Designing an antibody against an Acinetobacter DUF2004 protein

How does an antibody grip a surface where acidic side chains lie among histidines, tyrosines and aliphatic groups? Covering nonpolar surface pays, but taking water from a charge costs energy unless a partner replaces it. This site on a DUF2004 domain-containing protein from Acinetobacter poses that problem.

Target sequence: MAISMHTRAAEKESQARNALFDAISFRNSFTQVVMQFIQHHLDTIPDAYWTAHFGSPKPSTEQIIDKLELDDHYALNADDLTDDEILFHENHLDFVLPADVSIYALCVSFENGKMYSISIAN

Starting antibody Fv: VH: EVQLVQSGAEVKKPGESLKISCKGSGYSFTRSAIGWVRQMPGKGLEWMGIIYNKEGYARYSPSFQGQVTISADKSITTAYLQWSSLKASDTAMYYCARAIRRQGRGLDHWGQGTLVTVSS VL: DIVMTQTPLSSPVTLGQPASISCRSSQSLVDIIGKNRLYWLQQRPGQPPRLLIYEASNRFSGVPDRFSGSGAGTDFTLKISRVEAEDVGVYYCMQAVELPTTFGGGTKVEIK

Predicted complex (target, then binder):
């Protein structure tokens, strides 16, 4: 039971990261939203950030996707969440740029264990 | 209950250093950012900068870059605003305000303010 | 920097009558997910600012329903349907679509 739950969480994260990478590697229904997120941040964040965290003032789309962090701050205080909020966060995986530089995330959403959507959320 | 409690009023002379504080409670400090806002006497509001409390990453308004240092100590849930050498033009009310990343509510809770008076 | 222009600078109002405050931005405040990153703050005399309206039209928790926000893009309005004595103070608009965050110059609401 507990092992199955941890395995399902790891599978969702792996599926989500693969979906984000597929969206920049192949044209699919999520490519526009993923590229919109990337381009917005390349346009609005200074070169110093990109150099400091990515090693280049103009990192590639692959480098940006590879360094996205799964936002886990809600897990640190799970006791403060309602059951509905816990379920929501289990099925909506938010991927953020390093160092809290943006209010936006790429959110990968699941229903019945299957990924169905990628969106930009705040 | 979310609270931001700032350090008390300061009366200083030009050239002195100063560090004022903003202590957050009633919420997860590391899930949030603290913004600093200046209000000069009889004037409007000016955004000075923001610190993301988890990593300690600060971003400044261009007008304040190099003029102040913004920092945080997450072990005591406290953000700081600091001058190395005060000027008479630094006389103002200084507010801290909380921002929750990803909720879009902007600066949703404010401290009571710290009045800084710099005079000869 | 995005310039935020508020009108009027002062709005004397008879108790129980409406007030309307305008905020205009030098650039669109619509973000990449289609939200207007425009906020309204109230500063009562001797008090810190408080959030009234977020994302142009959403009332923050505890804000009375006589306060409403509207508008999109570059033109926004805060309305108070029936001004009460406790509504005296200075109202600011604020944008958070890009850094640096910027404020309007303020509108003083007072009872005449």
């Amino acid at each position: 039971m507990a092992i199955s739950m941890h395995t399902r969480a790891a599978e969702k994260e792996s599926q989500a990261r693969n979906a984000l990478f597929d969206a920049i590697s192949f044209r699919n229904s999520f490519t526009q939203v993923v590229m919109q997120f990337i381009q917005h941040h390349l346009d609005t964040i200074p070169d110093a950030y990109w150099t400091a965290h990515f090693g280049s003032p103009k990192p590639s789309t692959e480098q940006i996707i590879d360094k996205l962090e799964l936002d886990d701050h809600y897990a640190l205080n799970a006791d403060d969440l309602t059951d509905d909020e816990i379920l929501f966060h289990e099925n909506h995986l938010d991927f953020v740029l390093p160092a809290d530089v943006s209010i936006y995330a790429l959110c990968v959403s699941f229903e019945n264990g299957k990924m169905y959507s990628i969106s930009i959320a705040n | 209950e979310v609270q931001l409690v700032q350090s008390g009023a300061e009366v200083k002379k030009p050239g002195e250093s100063l560090k004022i504080s903003c202590k957050g409670s009633g919420y997860s400090f590391t899930r949030s950012a603290i913004g600093w806002v200046r209000q000069m006497p009889g004037k409007g509001l000016e955004w000075m900068g923001i610190i993301y409390n988890k990593e300690g990453y600060a971003r400044y308004s261009p007008s304040f870059q190099g003029q102040v240092t913004i920092s945080a100590d997450k072990s005591i849930t406290t953000a700081y605003l600091q001058w190395s050498s005060l000027k008479a033009s630094d006389t103002a009310m200084y507010y801290c305000a909380r921002a929750i990343r990803r909720q879009g509510r902007g600066l949703d809770h404010w401290g009571q303010g710290t009045l800084v008076t710099v005079s000869s | 920097d995005i310039v935020m222009t508020q009108t009027p600078l002062s709005s004397p109002v008879t108790l129980g009558q409406p007030a309307s405050i305008s905020c205009r931005s030098s650039q669109s405040l619509v973000d990449i997910i289609g939200k207007n990153r425009l906020y309204w703050l109230q500063q009562r005399p001797g008090q810190p600012p408080r959030l009234l309206i977020y994302e142009a039209s959403n009332r923050f928790s505890g804000v009375p329903d006589r306060f409403s926000g509207s508008g999109a893009g570059t033109d926004f309005t805060l309305k108070i349907s029936r001004v009460e004595a406790e509504d005296v103070g200075v109202y600011y608009c604020m944008q958070a679509v890009e850094l640096p965050t910027t404020f309007g110059g303020g509108t003083k609401v007072e009872i005449k």

All structures and binding outcomes here are computed predictions, not measurements. Numbering is sequential along each chain. Antibody residues are marked heavy or light, and the parent sequence is the best design so far.

Light Asp31 hydrogen-bonds to and rests against target Tyr104, while light Arg37 grazes target Ile103, Tyr104 and Asn122. Could light p.Asp31Arg with light p.Arg37Tyr boost affinity? No, the pair is predicted to reduce it. No reliable pose emerges, so loss of the aspartate's hydrogen bond is only a possible cause.

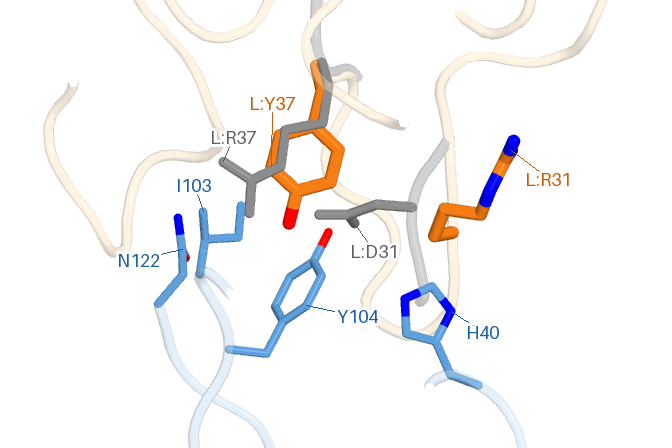
Light p.Asp31Arg and p.Arg37Tyr are overlaid on the parent pose, with old side chains gray, new ones orange, and target His40, Ile103, Tyr104 and Asn122 blue. In every panel, a dashed line is a polar contact in that particular model; a bond that most other predictions lack is treated as absent in the text.

Heavy Glu55 touches target Ala99 near the like charge of target Glu69, and heavy Arg59 brushes target Pro46 and Val101. Is the candidate with heavy p.Glu55Gln and p.Arg59Lys a stronger binder than the parent sequence? No, it is modelled as weaker. Its placement is uncertain, and the contacts do not explain why easing a repulsion fails to pay.

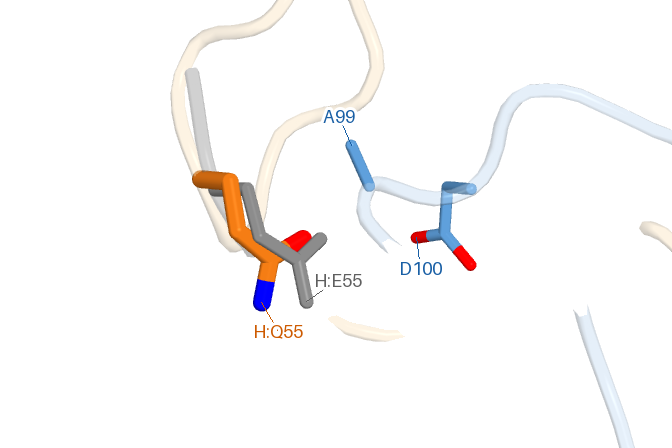
Heavy p.Glu55Gln is overlaid on the parent pose beside target Ala99 and Asp100.

Heavy p.Arg59Asp reverses that arginine's charge, and heavy p.Gln103Leu replaces a glutamine that skims target Asn122. If I need a binder at least as good as the parent sequence, does this candidate clear the bar? Yes, it is predicted to surpass it by far, and both changes carry forward.

Heavy Asp59 only grazes target Pro46, and heavy Leu103 has no lasting contact. Elsewhere, heavy Lys54 gains a salt bridge to target Glu69, and heavy Glu55 a hydrogen bond to target His53. Heavy Arg101 switches from target Asp100 to Asp94, while heavy Arg102 loses its bridge to target Asp71. The benefit may therefore come indirectly, from rearranged charge pairs.

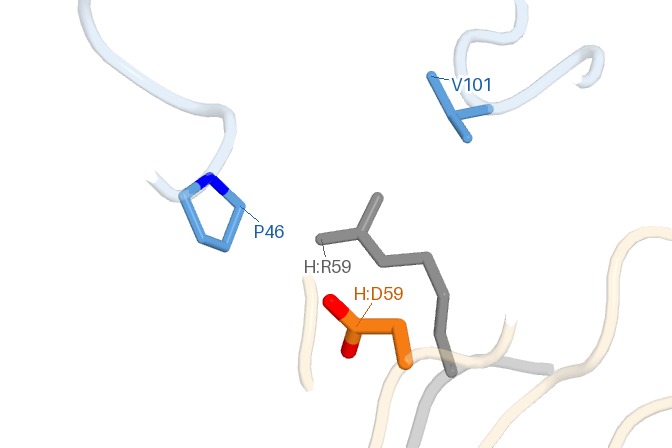
Heavy p.Arg59Asp appears with target Pro46 and Val101.

Light p.Asp31Phe replaces the hydrogen-bond partner of target Tyr104, and light p.Glu55Ser shortens a residue just reaching target Asn122. How do they alter the interaction? It is greatly diminished in the prediction. No dependable pose results, perhaps because phenylalanine cannot take over the aspartate's bond.

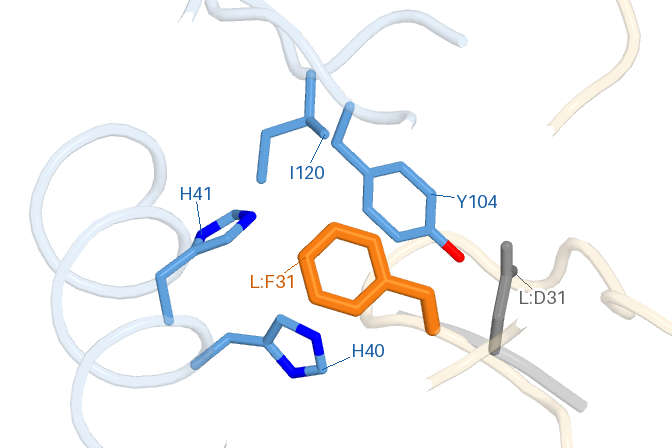
Light p.Asp31Phe appears with target His40, His41, Tyr104 and Ile120.

Heavy Asp59 grazes target Pro46. Heavy Arg101, in CDR-H3, pairs with target Asp71 and Asp94 and contacts target Ile103 and Asn122. Could heavy p.Asp59Arg with p.Arg101Lys boost affinity? Yes, binding is expected to improve, and this becomes the parent sequence.

The restored heavy Arg59 lies against target Pro46 and hydrogen-bonds to the backbone of target Thr44. Heavy Lys101 bridges to target Asp100, keeping the contact with target Ile103 and a backbone hydrogen bond to target Asn122. Either change could supply the gain, and aspartate at heavy 59 is evidently dispensable.

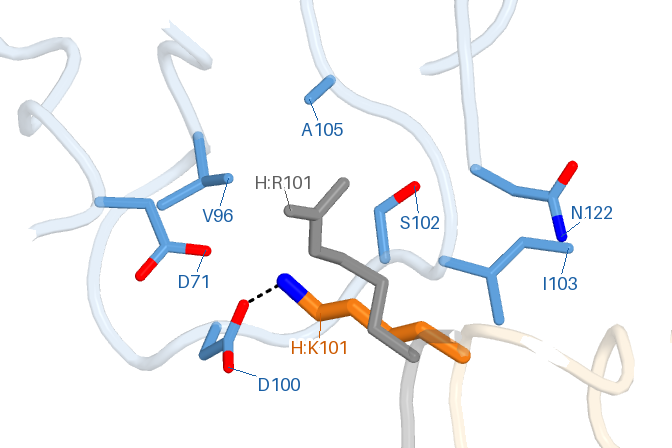
Heavy p.Arg101Lys appears with target Asp71, Asp100, Ile103 and Asn122.

In CDR-L1, light Ile33 nestles against target Tyr104 and Ile120, and light Arg37 now hydrogen-bonds to target Asn122. Does light p.Ile33Leu with p.Arg37Leu make a stronger binder? No, a much weaker one is predicted, with no trustworthy pose. Leucine cannot make the arginine's bond, and its branching may fit less well than isoleucine's.

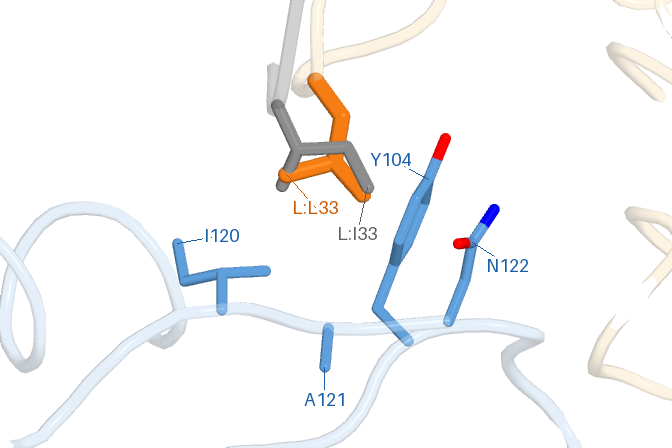
Light p.Ile33Leu appears with target Tyr104, Ile120 and Asn122.

Heavy Tyr52 touches target Val101 and hydrogen-bonds to its backbone, while heavy Arg105 leans on target Ile103. Does heavy p.Tyr52Phe with p.Arg105Phe at least match the parent sequence? Yes, it surpasses it in predicted binding, and both changes stay.

Each phenylalanine keeps its predecessor's packing partner, although the hydrogen bond goes. Nonpolar rings plausibly suit valine and isoleucine better than a hydroxyl or a charge does, but the two contributions cannot be separated.

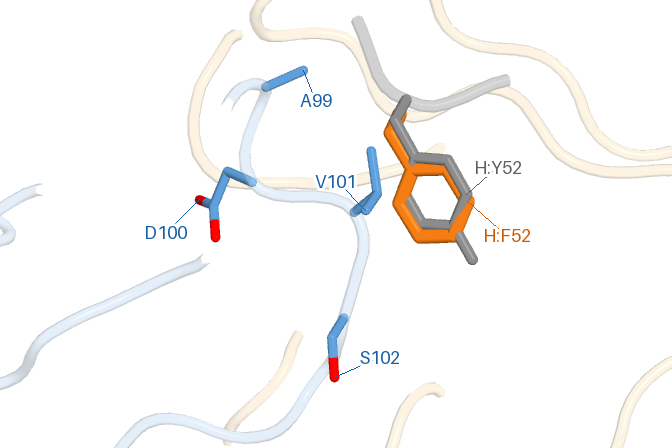
Heavy p.Tyr52Phe appears with target Ala99, Asp100, Val101 and Ser102.

Heavy Glu55 rests on target Ala99, and light Ile33 on target Tyr104 and Ile120. What do heavy p.Glu55Thr and light p.Ile33Phe do to the interaction? Its computed strength falls sharply. The antibody sits differently, with heavy Thr55 lacking steady contact and light Phe33 against target Thr61. The ring may be too bulky for the original spot.

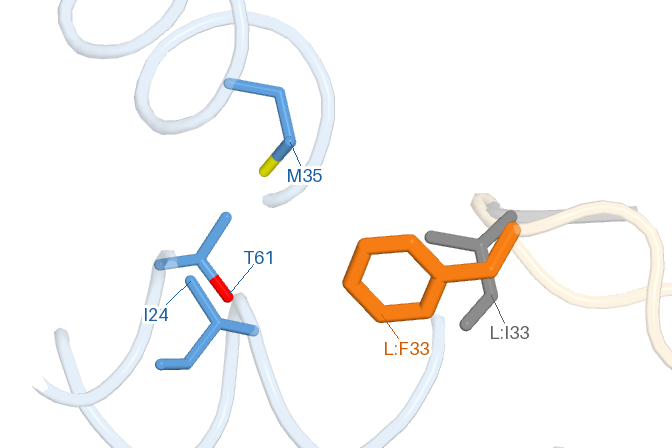
Light p.Ile33Phe appears with target Ile24, Met35 and Thr61, with the parent overlaid on the candidate's pose.

Light Ile32 fits against target His40, Tyr104 and Ile120, and light Lys35 skims target Asn122. Could light p.Ile32Leu with p.Lys35Arg boost binding? No, a large reduction is predicted, and the antibody cannot be placed reliably. Both changes preserve chemical class, which suggests that shape matters in this loop.

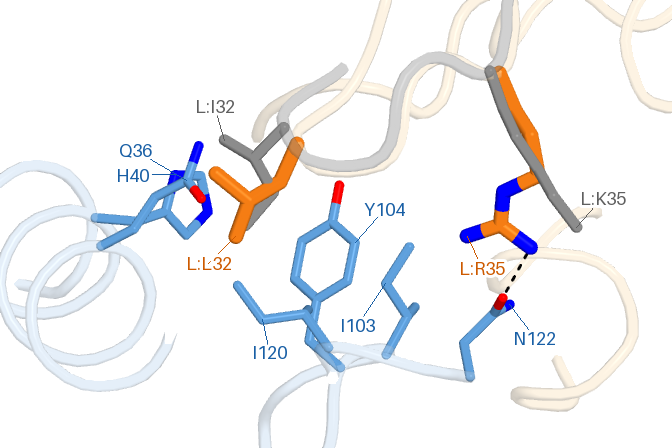
Light p.Ile32Leu and p.Lys35Arg appear with target His40, Tyr104, Ile120 and Asn122.

Heavy p.Tyr57Met replaces a CDR-H2 ring lying on target Tyr49 and Val101, and light p.Ile32Phe enlarges the residue beside target His40, Tyr104 and Ile120. Is this candidate stronger than the parent sequence? No, it is expected to be weaker. Both positions keep their partners, and light Phe32 adds packing and a backbone hydrogen bond with target Gln36. These contacts leave the decline unexplained.

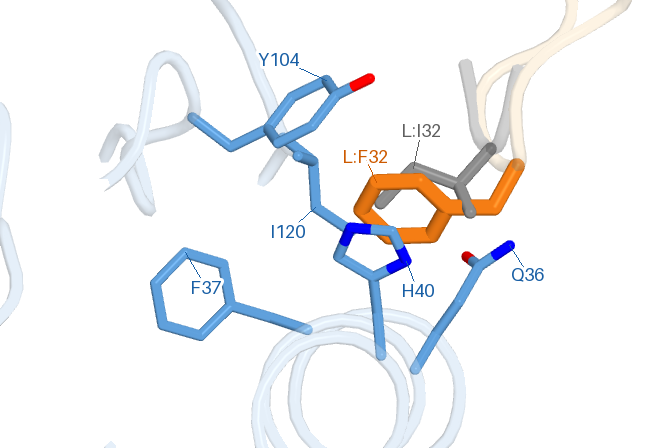
Light p.Ile32Phe appears with target Gln36, His40, Tyr104 and Ile120.

Heavy p.Tyr57His puts a smaller ring in place of the one on target Tyr49 and Val101, and light p.Glu55Ser trims a marginal neighbour of target Asn122. Does this candidate meet the parent sequence's standard? No, its predicted binding falls short.

Heavy His57 keeps both partners and hydrogen-bonds to target His53, light Ser55 has no stable contact, and light Ile33 gains one with target Asn122. Histidine may cover the nonpolar patch less well, though the serine could share responsibility.

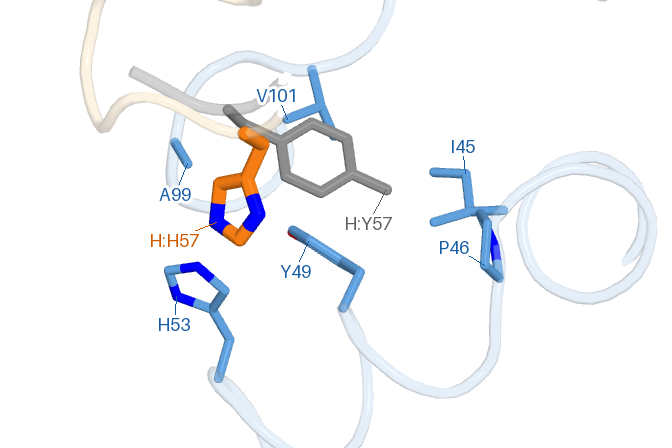
Heavy p.Tyr57His appears with target Tyr49, His53 and Val101.

Light Asp31 still bonds to target Tyr104, and light Lys35 just reaches target Asn122. How do light p.Asp31Ile and p.Lys35Leu affect the interaction? It is modelled as greatly weakened. The pose changes, and neither new residue holds a contact. All three replacements of light Asp31 accompany losses, suggesting that its carboxylate matters, although none is tested alone.

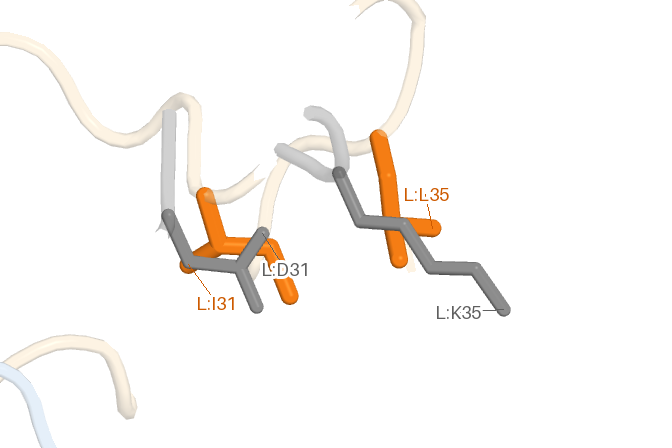
Light p.Asp31Ile and p.Lys35Leu are shown with the parent overlaid on the candidate's pose.

Heavy Phe52 sits on target Val101, and light Arg37 bonds to target Asn122. Could heavy p.Phe52Tyr with light p.Arg37Tyr raise affinity? No, predicted affinity drops steeply, without a credible pose. Earlier parents dock with heavy Tyr52, so suspicion leans toward losing light Arg37, whose every replacement accompanies a decline.

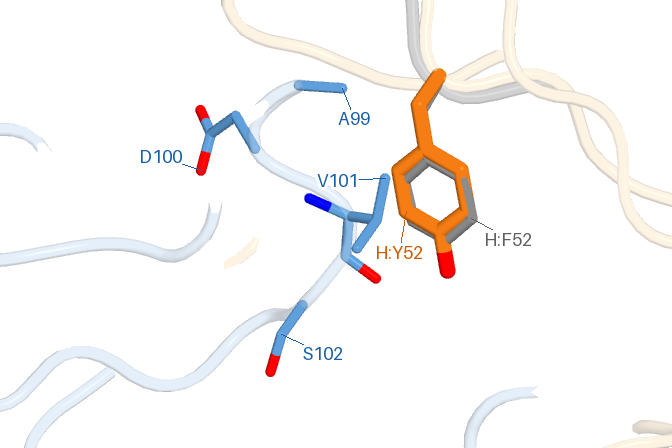
Heavy p.Phe52Tyr is overlaid on the parent pose beside target Asp100, Val101 and Ser102.

Heavy Arg31, in CDR-H1, forms a salt bridge with target Asp71 and both touches and hydrogen-bonds to target His73. Heavy Tyr57 spans target Tyr49 and Val101. Does heavy p.Arg31Tyr with p.Tyr57Thr bind more strongly? No, it is computed to be weaker. Heavy Tyr31 retains only packing against target His73, and heavy Thr57 reaches only target Val101. Lost polar bonds and lost aromatic contact are both plausible costs.

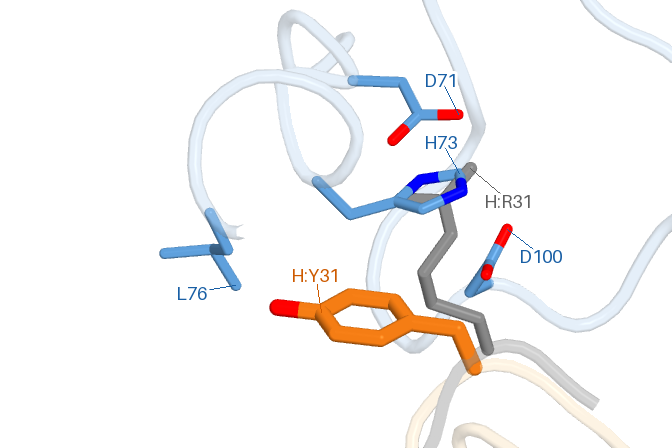
Heavy p.Arg31Tyr appears with target Asp71, His73 and Leu76.

Heavy Lys54 pairs with target Glu69 and lies along target Ala99 and Asp100, while heavy Tyr57 covers target Tyr49 and Val101. How do heavy p.Lys54Tyr and p.Tyr57Leu alter the interaction? It is predicted to be much diminished. Heavy Tyr54 merely grazes target Ala99, and heavy Leu57 scarcely reaches the ring's former partners. A new contact between heavy Glu55 and target His53 apparently cannot offset the missing salt bridge and looser packing.

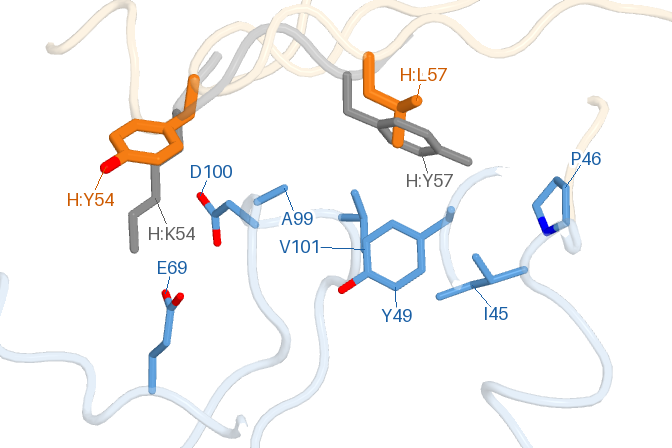
Heavy p.Lys54Tyr and p.Tyr57Leu appear with target Tyr49, Glu69, Ala99 and Val101.

The best design carries heavy p.Tyr52Phe, p.Arg101Lys, p.Gln103Leu and p.Arg105Phe, with the light chain unchanged. It is predicted to bind far better than the start, through a confidently modelled interface.

Final sequence: VH: EVQLVQSGAEVKKPGESLKISCKGSGYSFTRSAIGWVRQMPGKGLEWMGIIFNKEGYARYSPSFQGQVTISADKSITTAYLQWSSLKASDTAMYYCARAIKRLGFGLDHWGQGTLVTVSS VL: DIVMTQTPLSSPVTLGQPASISCRSSQSLVDIIGKNRLYWLQQRPGQPPRLLIYEASNRFSGVPDRFSGSGAGTDFTLKISRVEAEDVGVYYCMQAVELPTTFGGGTKVEIK

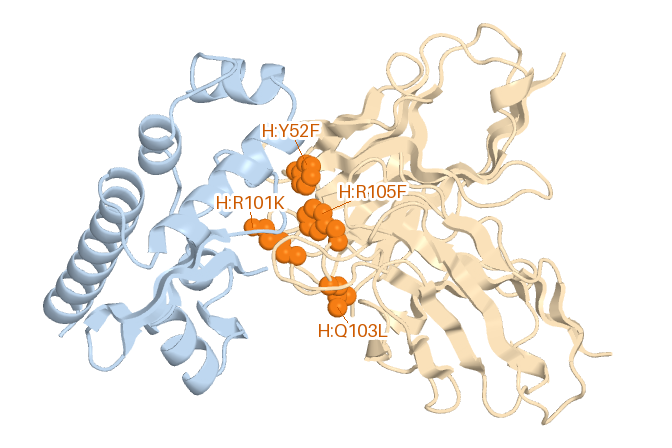
The final complex shows the target in pale blue, the antibody in pale orange and the changed side chains as orange spheres.

What does this target want? The predictions favor positive charges facing its acids: heavy Arg31, Lys54 and Lys101 opposite target Asp71, Glu69 and Asp100, respectively. They favor aromatic rings on its nonpolar surface, with heavy Phe52 and Tyr57 on target Val101 and heavy Phe105 on target Ile103, while heavy Arg59 bonds to the backbone of target Thr44. Around target Tyr104 and Ile120, they prefer light Asp31 as a hydrogen-bond partner and light Ile32 and Ile33 for packing, with light Arg37 bonding to target Asn122.

Because the changes come in pairs, these individual preferences remain inferences. The predictions argue against reshaping CDR-L1 even conservatively, replacing heavy Tyr57 with smaller side chains, or trading the salt bridges of heavy Arg31 and Lys54 for tyrosine rings.